# Substitutions in a nanobody against the recombinase XerD

The target is the site-specific recombinase XerD from Bacillota.

Target sequence: MFRQLVLDSGKARNYAIVTVLAYGGLRISETLNLKMTDINLVSREILIVDGKGDKSRTVFMGEKVKIALQSWLRERKEKEIDCEFLFPSNRNKRLDRTVVNRLFNTYSAKIGKDITPHDLRHFFCSNAIEKGMSIHEVANQAGHSNIHTTLLYTNPTKKEMLEKMNRL

Starting nanobody, numbered sequentially rather than by an antibody scheme: QLQLVETGGGLVKPGGSLRLSCVVSGFIYPYDALAWVRQAPGKELEWVSSIIPKYDRTYYEDSVKGRFTISTDNAKNTLYLQMSSLKPEDTAVYYCAREDGSTGEFDYWGQGTQVTVSS

The predicted pose of the binder on its target:
């Protein structure tokens, strides 16, 4: 629903940001720091570098992220935007977190529900577990150094647990 | 108009090395890439490696990581694929292609060069 609202607004950059958070599992700071050379649509790779550039991880994009990025990248090429950042501001600089917060507040008001970038990253973790990704796969994608953080998204029912135990 | 011409294919024994070249004529947008794509007999096209020439940023398919090196010589407008530790499964026609940075599609292709890895 939130992504569909953003898609319907015709703002391909904002849609790609929301999709990267919800289906890529990136932190908002990581998303805003992405450079054009940090992604590749063929390999489906996203290189994530911390704020100091000391640590990095390579994570992957699924089809939803790829399609959203393609839409934004087509617009970016058409408008001849020349900026190293994947998601530039209107001044072709790093997009500021304050601008993103205002965008989320605007879209949240339209749906009557407070949605933040952090909520989308939580959605990623919960959805990925539900769709069968292992705890370790989710932790690696999301960049959780402490596996306990990822365990917060696991919630097997008694029925689910008994079904699994019966398959042993 | 972008034109791509591959050379350097041939017959090589397993464990051997070969360097493919692709001479590039025409304009490439800063975030588009040049790629090597291969097709083994009876198989679908398989992406091998890409480079964004302006930034020297490279990407590799998993089965070739550590064995193949993609590079460019911008002064000569030439793309290279240095292949080492070659295996029979690397046997294919190798194409040089332009990878559109906005779609991930290959829209300009060379004619291909044959690489055969056989004892």
């Amino acid at each position: 629903m939130f992504r569909q609202l953003v898609l319907d607004s015709g703002k391909a950059r904002n849609y790609a940001i929301v999709t990267v958070l919800a289906y890529g599992g990136l932190r908002i700071s990581e998303t805003l720091n992405l450079k054009m050379t940090d992604i590749n649509l063929v390999s489906r790779e996203i290189l994530i570098v911390d704020g100091k550039g000391d640590k990095s991880r390579t994570v992957f994009m699924g089809e939803k992220v790829k399609i959203a990025l393609q839409s934004w990248l087509r617009e970016r090429k058409e408008k001849e935007i020349d900026c190293e950042f994947l998601f530039p501001s209107n001044r072709n600089k790093r997009l500021d977190r304050t601008v993103v917060n205002r965008l989320f507040n605007t879209y949240s008001a339209k749906i009557g529900k407070d949605i933040t970038p952090h909520d989308l990253r939580h959605f990623f973790c919960s959805n990925a577990i539900e769709k069968g990704m292992s705890i370790h796969e989710v932790a690696n994608q999301a960049g959780h150094s402490n596996i306990h953080t990822t365990l917060l998204y696991t919630n097997p029912t008694k029925k689910e647990m008994l079904e699994k135990m019966n398959r042993l | 108009q972008l034109q791509l011409v591959e050379t350097g294919g041939g017959l090589v024994k397993p464990g051997g090395s070969l360097r493919l070249s692709c001479v590039v004529s025409g304009f490439i947008y800063p975030y588009d890439a040049l790629a090597w794509v291969r097709q083994a007999p009876g198989k679908e096209l398989e992406w091998v490696s890409s480079i964004i020439p302006k930034y020297d940023r490279t990407y590799y398919e998993d089965s070739v990581k550590g064995r193949f090196t993609i590079s460019t010589d911008n002064a000569k407008n030439t793309l290279y694929l240095q292949m080492s530790s070659l295996k029979p499964e690397d046997t294919a026609v190798y194409y040089c292609a332009r990878e559109d940075g906005s779609t991930g599609e290959f829209d300009y292709w060379g004619q291909g060069t044959q690489v055969t890895v056989s004892s």

All structures and binding outcomes here are computed predictions, with no measured affinities behind them.

## 1. Ile52→Phe

In the starting nanobody, Ile52 of CDR2 rests against the target's Thr37. With phenylalanine there, the modelled interaction gets stronger, and this mutant becomes the running best.

Phe52 still touches Thr37. Elsewhere, binder Arg57 gains a salt bridge to target Asp38, while binder Tyr31 loses contact with Thr37. The larger ring may fill the space better and help seat CDR2.

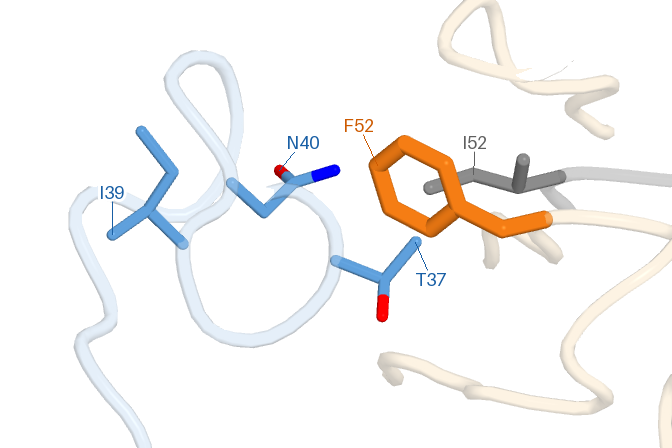
Ile52→Phe, with the old side chain in gray, the new one in orange, and target Thr37, Ile39 and Asn40 in blue. Each close-up shows one of several predicted models, with close polar atoms joined by dashes; the text goes by what most predictions agree on, which may be fewer bonds.

## 2. Phe52→Tyr/Ser102→Thr

Phe52 lies on target Thr37, and Ser102 in CDR3 touches Leu73 on a target helix. The double mutant ranks higher, so both substitutions are carried forward.

Tyr52 keeps the packing and adds hydrogen bonds to target Asn40 and the Ile39 backbone. Thr102, with its extra methyl group, reaches target Arg74 as well as Leu73. These gains apparently outweigh losses at target Lys77, which no longer touches binder Tyr29 or forms salt bridges with binder Asp32 and Asp100. This comparison alone cannot divide the credit between the substitutions.

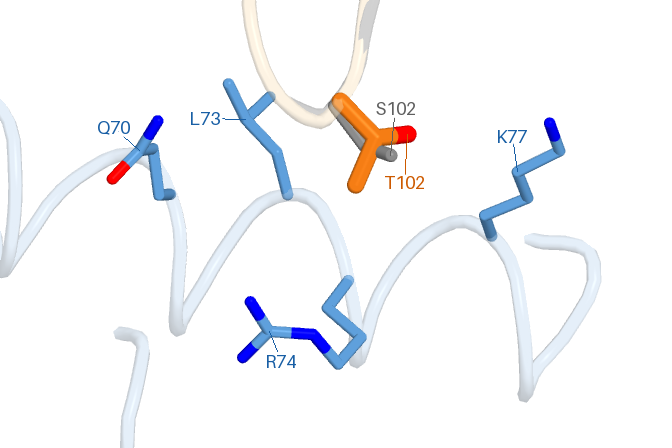
Ser102→Thr beside target Gln70, Leu73, Arg74 and Lys77.

## 3. Pro30→Lys

Pro30 in CDR1 has no consistent contact with the target. Replacing it with lysine strengthens the modelled interaction, and Lys30 joins the running best.

The lysine forms a salt bridge with Asp82 in a target loop, while binder Tyr31 gives up its hydrogen bond to that residue. A long, positively charged side chain is probably the better partner for this carboxylate.

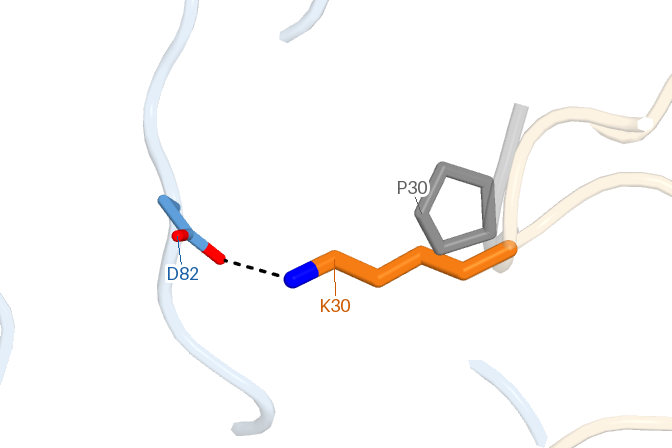
Pro30→Lys with target Asp82.

## 4. Thr103→Ser

Thr103 in CDR3 hydrogen-bonds through its backbone to target Gln70. The serine mutant ranks far lower and is not kept.

The nanobody adopts a different pose, in which Ser103 only grazes target Arg13, Asn90, Val99 and Leu103. Serine has the same backbone, so the original contact does not explain the drop. One possibility is that threonine's branched side chain helps hold CDR3 in shape.

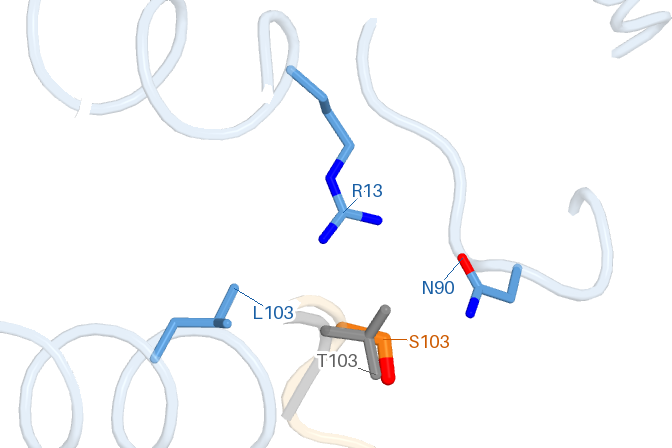
Thr103→Ser near target Arg13, Asn90 and Leu103, with the previous binder superimposed on the new pose.

## 5. Tyr59→Leu

Tyr59 in CDR2 hydrogen-bonds to the target backbone at Thr37, Asp38 and Ile39, and lies against target Asn40 and Glu45. Leucine makes the modelled interaction much weaker, so Tyr59 stays.

The mutant cannot be placed reliably on the target. Leucine has neither a hydroxyl nor a flat ring, and this polar stretch of the target probably needs one or both.

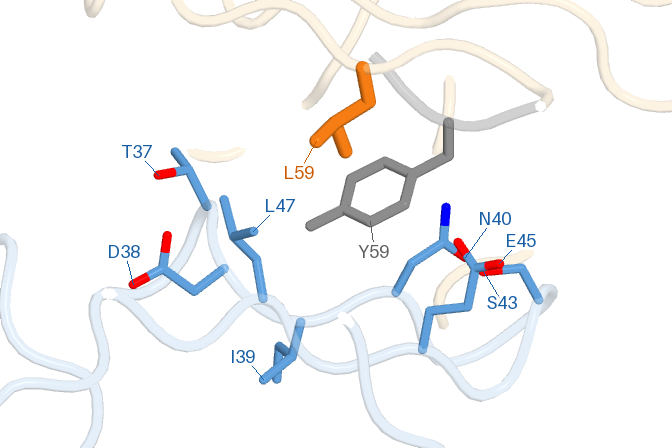
Tyr59→Leu among target Thr37, Asp38, Ile39, Asn40, Ser43, Glu45 and Leu47.

## 6. Arg57→Lys/Gly104→Tyr

Arg57 in CDR2 forms a salt bridge with target Asp38 and touches Thr37 and Leu47, while Gly104 in CDR3 just brushes target Leu41 and Val42. This pair falls far below the running best and is dropped.

No dependable pose emerges. Lysine keeps the charge but lacks arginine's broad guanidinium group, and tyrosine adds bulk where there was no side chain. Either could be responsible.

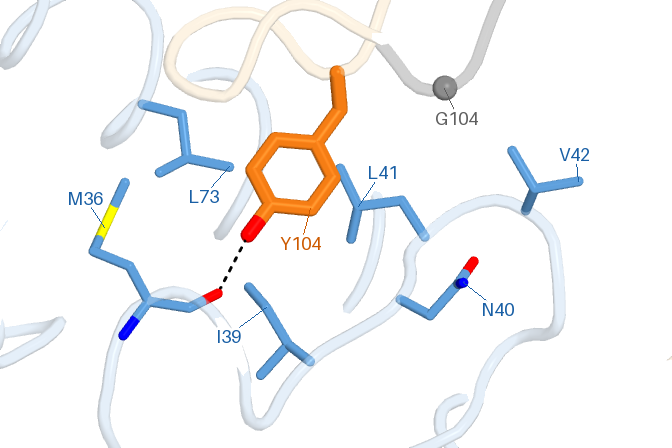
Gly104→Tyr with target Met36, Ile39, Asn40, Leu41, Val42 and Leu73.

## 7. Tyr29→Asp/Tyr52→Ile

Tyr29 in CDR1 has no persistent target contact in the running best, whereas Tyr52 touches target Thr37 and hydrogen-bonds to Asn40 and the Ile39 backbone. The modelled interaction gets far weaker, and both tyrosines are retained.

The complex is too uncertain for its contacts to be read. Isoleucine cannot make Tyr52's side-chain hydrogen bonds, which is a plausible cause, though the new charge at position 29 may contribute.

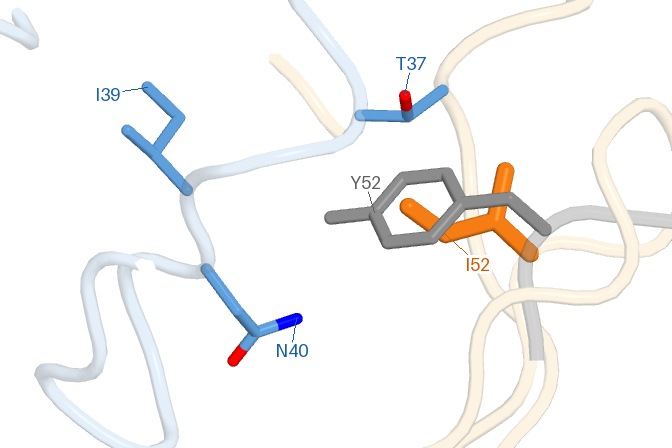
Tyr52→Ile next to target Thr37, Ile39 and Asn40.

## 8. Tyr59→Ile/Glu99→Asp

Tyr59 bonds to the target backbone from Thr37 to Ile39, and Glu99 in CDR3 hydrogen-bonds to target Asn40 while touching Val42. Changing both yields a much lower-ranked mutant, leaving the running best as it is.

There is no trustworthy binding mode. Isoleucine removes the tyrosine's ring and hydroxyl, and the shorter aspartate may not reach Asn40, but their effects cannot be separated here.

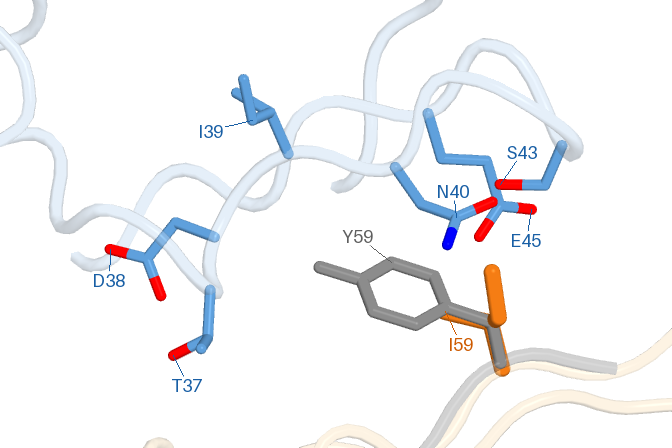
Tyr59→Ile overlaid on the earlier design's pose, with target Thr37, Asp38, Ile39, Asn40, Ser43 and Glu45.

## 9. Tyr31→Arg

In CDR1, Tyr31 leans on target Met36 and hydrogen-bonds to the backbone of target Cys83. Arginine weakens the modelled interaction sharply and is not adopted.

Arg31 still touches Met36, but the hydrogen bond disappears and the pose shifts. Although target Asp82 and Glu84 flank Cys83, no salt bridge replaces it. The site seems to prefer a rigid ring with a well-placed hydroxyl over a flexible positive charge.

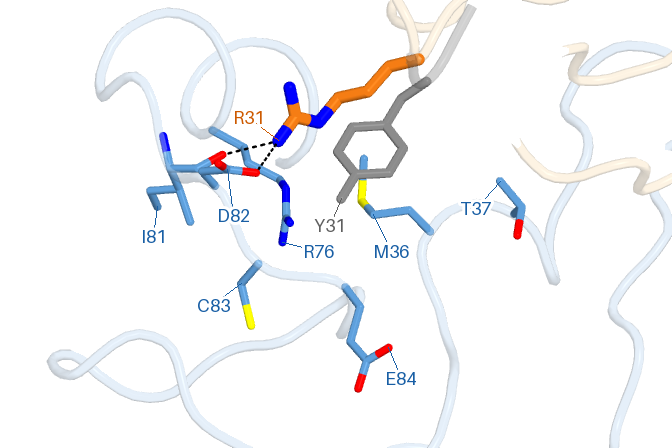
Tyr31→Arg with target Met36, Thr37, Arg76, Ile81, Asp82, Cys83 and Glu84.

## 10. Tyr52→Leu

Binder Tyr52 combines packing against target Thr37 with hydrogen bonds to Ile39 and Asn40. The leucine version ranks far below the running best and is set aside.

Leu52 preserves only the packing. Binder Tyr31 and Arg57 pick up contacts with Thr37, but Tyr31 loses its bond to target Cys83, binder Tyr59 its bond to target Asp38, and framework Lys65 its salt bridge to target Glu45. Hydrophobic contact alone seems insufficient, and Tyr52 may also help align the surrounding interface.

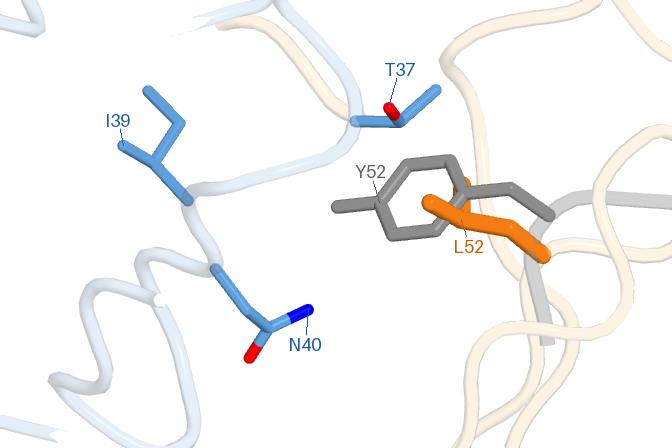
Tyr52→Leu beside target Thr37, Ile39 and Asn40.

## 11. Tyr52→Ser/Thr102→Trp

Tyr52 engages target Thr37, Ile39 and Asn40, while Thr102 sits against target Leu73 and Arg74. Together, the substitutions leave the modelled interaction much weaker, and neither is kept.

The prediction settles on no reliable arrangement. Serine is probably too short to put its hydroxyl where tyrosine does, and tryptophan may crowd the target helix; either or both could matter.

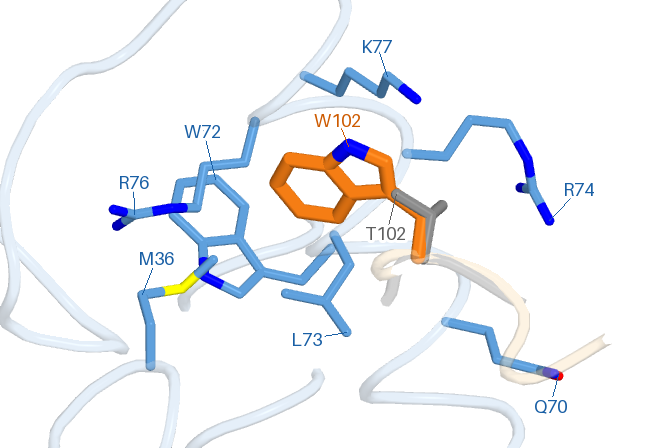
Thr102→Trp superimposed on the earlier design's pose, with target Met36, Gln70, Trp72, Leu73, Arg74, Arg76 and Lys77.

## 12. Tyr52→Ile

Here Tyr52, the partner of target Thr37, Ile39 and Asn40, returns to the starting isoleucine with nothing else altered. The mutant ranks far lower, so tyrosine remains.

No credible pose is found, showing that this substitution is damaging even without the Tyr29→Asp of mutant 7. Loss of the ring and its hydroxyl is the likely reason. The starting nanobody does dock with Ile52, so the cost may depend on the residues at binder positions 30 and 102.

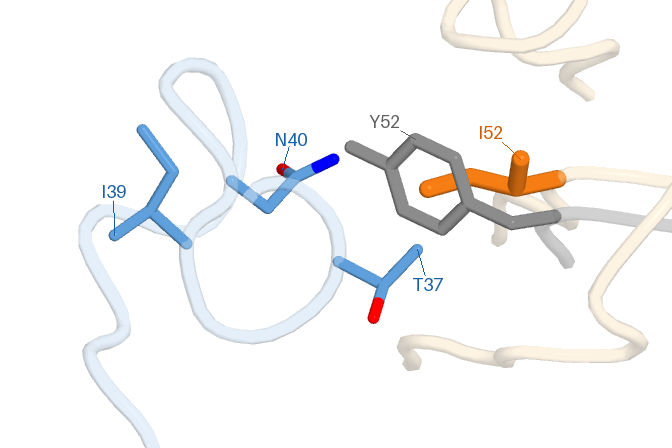
Tyr52→Ile with target Thr37, Ile39 and Asn40.

## 13. Tyr55→Leu

Tyr55 in CDR2 rests on target Thr37. With leucine in its place, the modelled interaction gets much weaker, and the running best is unchanged.

The nanobody's placement becomes uncertain, a larger effect than this modest contact explains. The ring may cover Thr37 more fully or support the shape of CDR2.

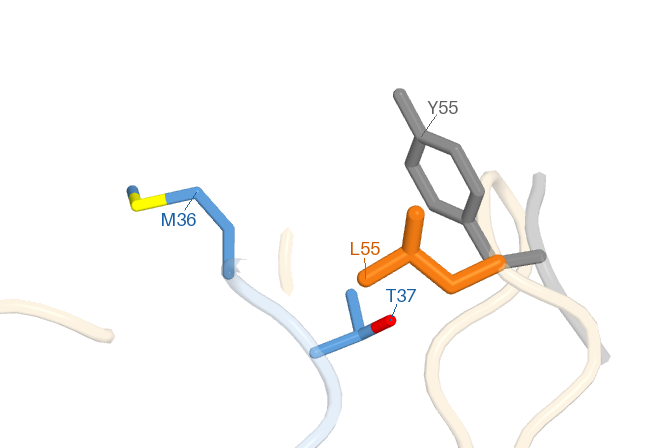
Tyr55→Leu placed on the earlier design's pose, beside target Met36 and Thr37.

## 14. Tyr59→Val

Valine replaces the CDR2 tyrosine that bonds to the target's Thr37–Ile39 backbone and touches Asn40 and Glu45. The result ranks far lower and is discarded.

As with leucine, and with isoleucine in mutant 8, no convincing pose results. None of these aliphatic side chains can hydrogen-bond, which suggests that the site needs tyrosine's reach and polar tip.

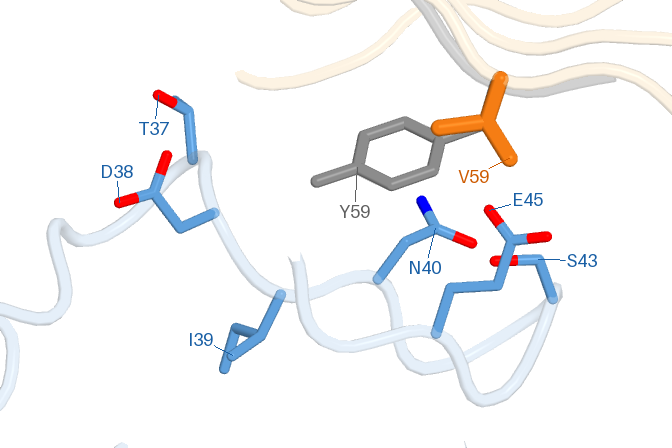
Tyr59→Val overlaid on the earlier design's pose, with target Thr37, Asp38, Ile39, Asn40, Ser43 and Glu45.

## 15. Gly104→Phe

Gly104 in CDR3 makes only glancing contact with target Leu41 and Val42. Phenylalanine greatly weakens the modelled interaction, so glycine stays.

The ring does find partners in target Asn40, Leu41, Val42 and Leu73, and binder Thr102 now touches target Lys77. However, the backbone hydrogen bond from binder Thr103 to target Gln70 is lost. Fitting the ring probably distorts CDR3, at a cost the extra packing cannot repay. Tyrosine may pose a similar problem in mutant 6.

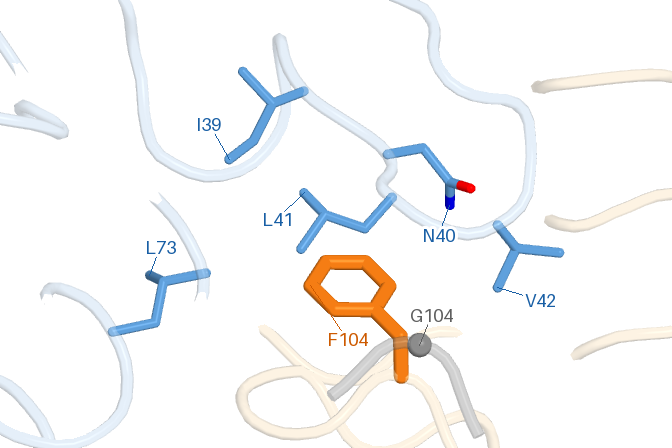
Gly104→Phe among target Ile39, Asn40, Leu41, Val42 and Leu73.

## 16. Arg57→Lys/Glu99→Asp

Binder Arg57 pairs with target Asp38 and touches Thr37 and Leu47; binder Glu99 hydrogen-bonds to target Asn40 and touches Val42. This charge-preserving mutant ranks much lower and is not carried forward.

Lys57 keeps the salt bridge and the Thr37 contact but misses Leu47. Asp99 loses the Asn40 bond and scarcely reaches Val42. Binder Tyr52 also loses its bond to Asn40, and binder Lys65 its salt bridge to target Glu45. Length and shape appear to matter beyond charge, although neither substitution is tested alone.

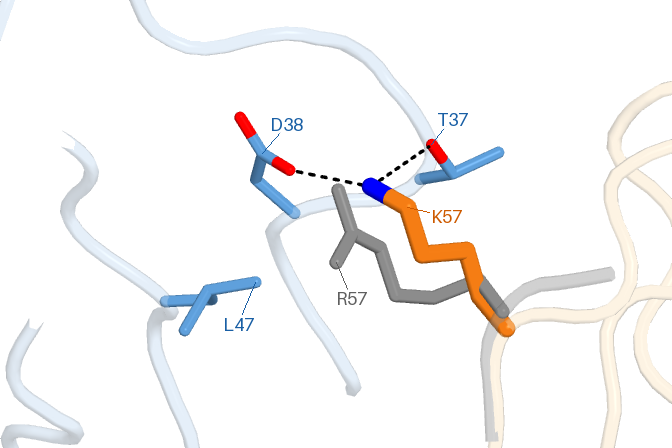
Arg57→Lys with target Thr37, Asp38 and Leu47.

## What XerD wants from a binder

The best design overall is mutant 3, which carries Pro30→Lys/Ile52→Tyr/Ser102→Thr relative to the start. It ranks far higher than the starting nanobody, and its interface is predicted with confidence.

Final sequence: QLQLVETGGGLVKPGGSLRLSCVVSGFIYKYDALAWVRQAPGKELEWVSSIYPKYDRTYYEDSVKGRFTISTDNAKNTLYLQMSSLKPEDTAVYYCAREDGTTGEFDYWGQGTQVTVSS

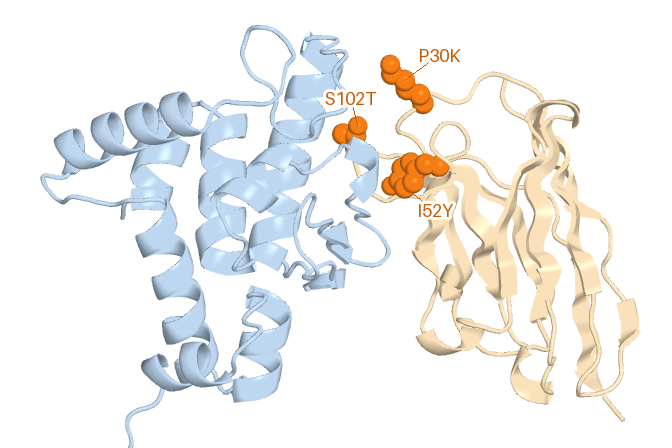
The whole final complex, with the target in pale blue, the binder in pale orange, and side chains that differ from the start as orange spheres.

The predictions favor a binder centered on the target's Thr37–Asn40 stretch. Tyrosines at binder positions 52 and 59 supply both packing and hydrogen bonds to its backbone. Around them, binder Tyr55 covers Thr37, Arg57 pairs with Asp38, and Glu99 reaches Asn40. Binder Trp47 and Phe106 provide aromatic contact with target Val42, and binder Lys65 complements target Glu45.

In CDR1, the favored residues are a lysine at 30 for target Asp82 and a tyrosine at 31 for target Met36 and Cys83. In CDR3, they are compact: Thr102 against target Leu73 and Arg74, Thr103 with its backbone bonded to target Gln70, and glycine at 104.

The predictions argue against aliphatic replacements for the CDR2 tyrosines, arginine at 31, serine at 103, an aromatic ring at 104, and shortening positions 57 and 99 together. On this surface, they favor well-placed hydrogen bonds over added bulk or matching charge alone.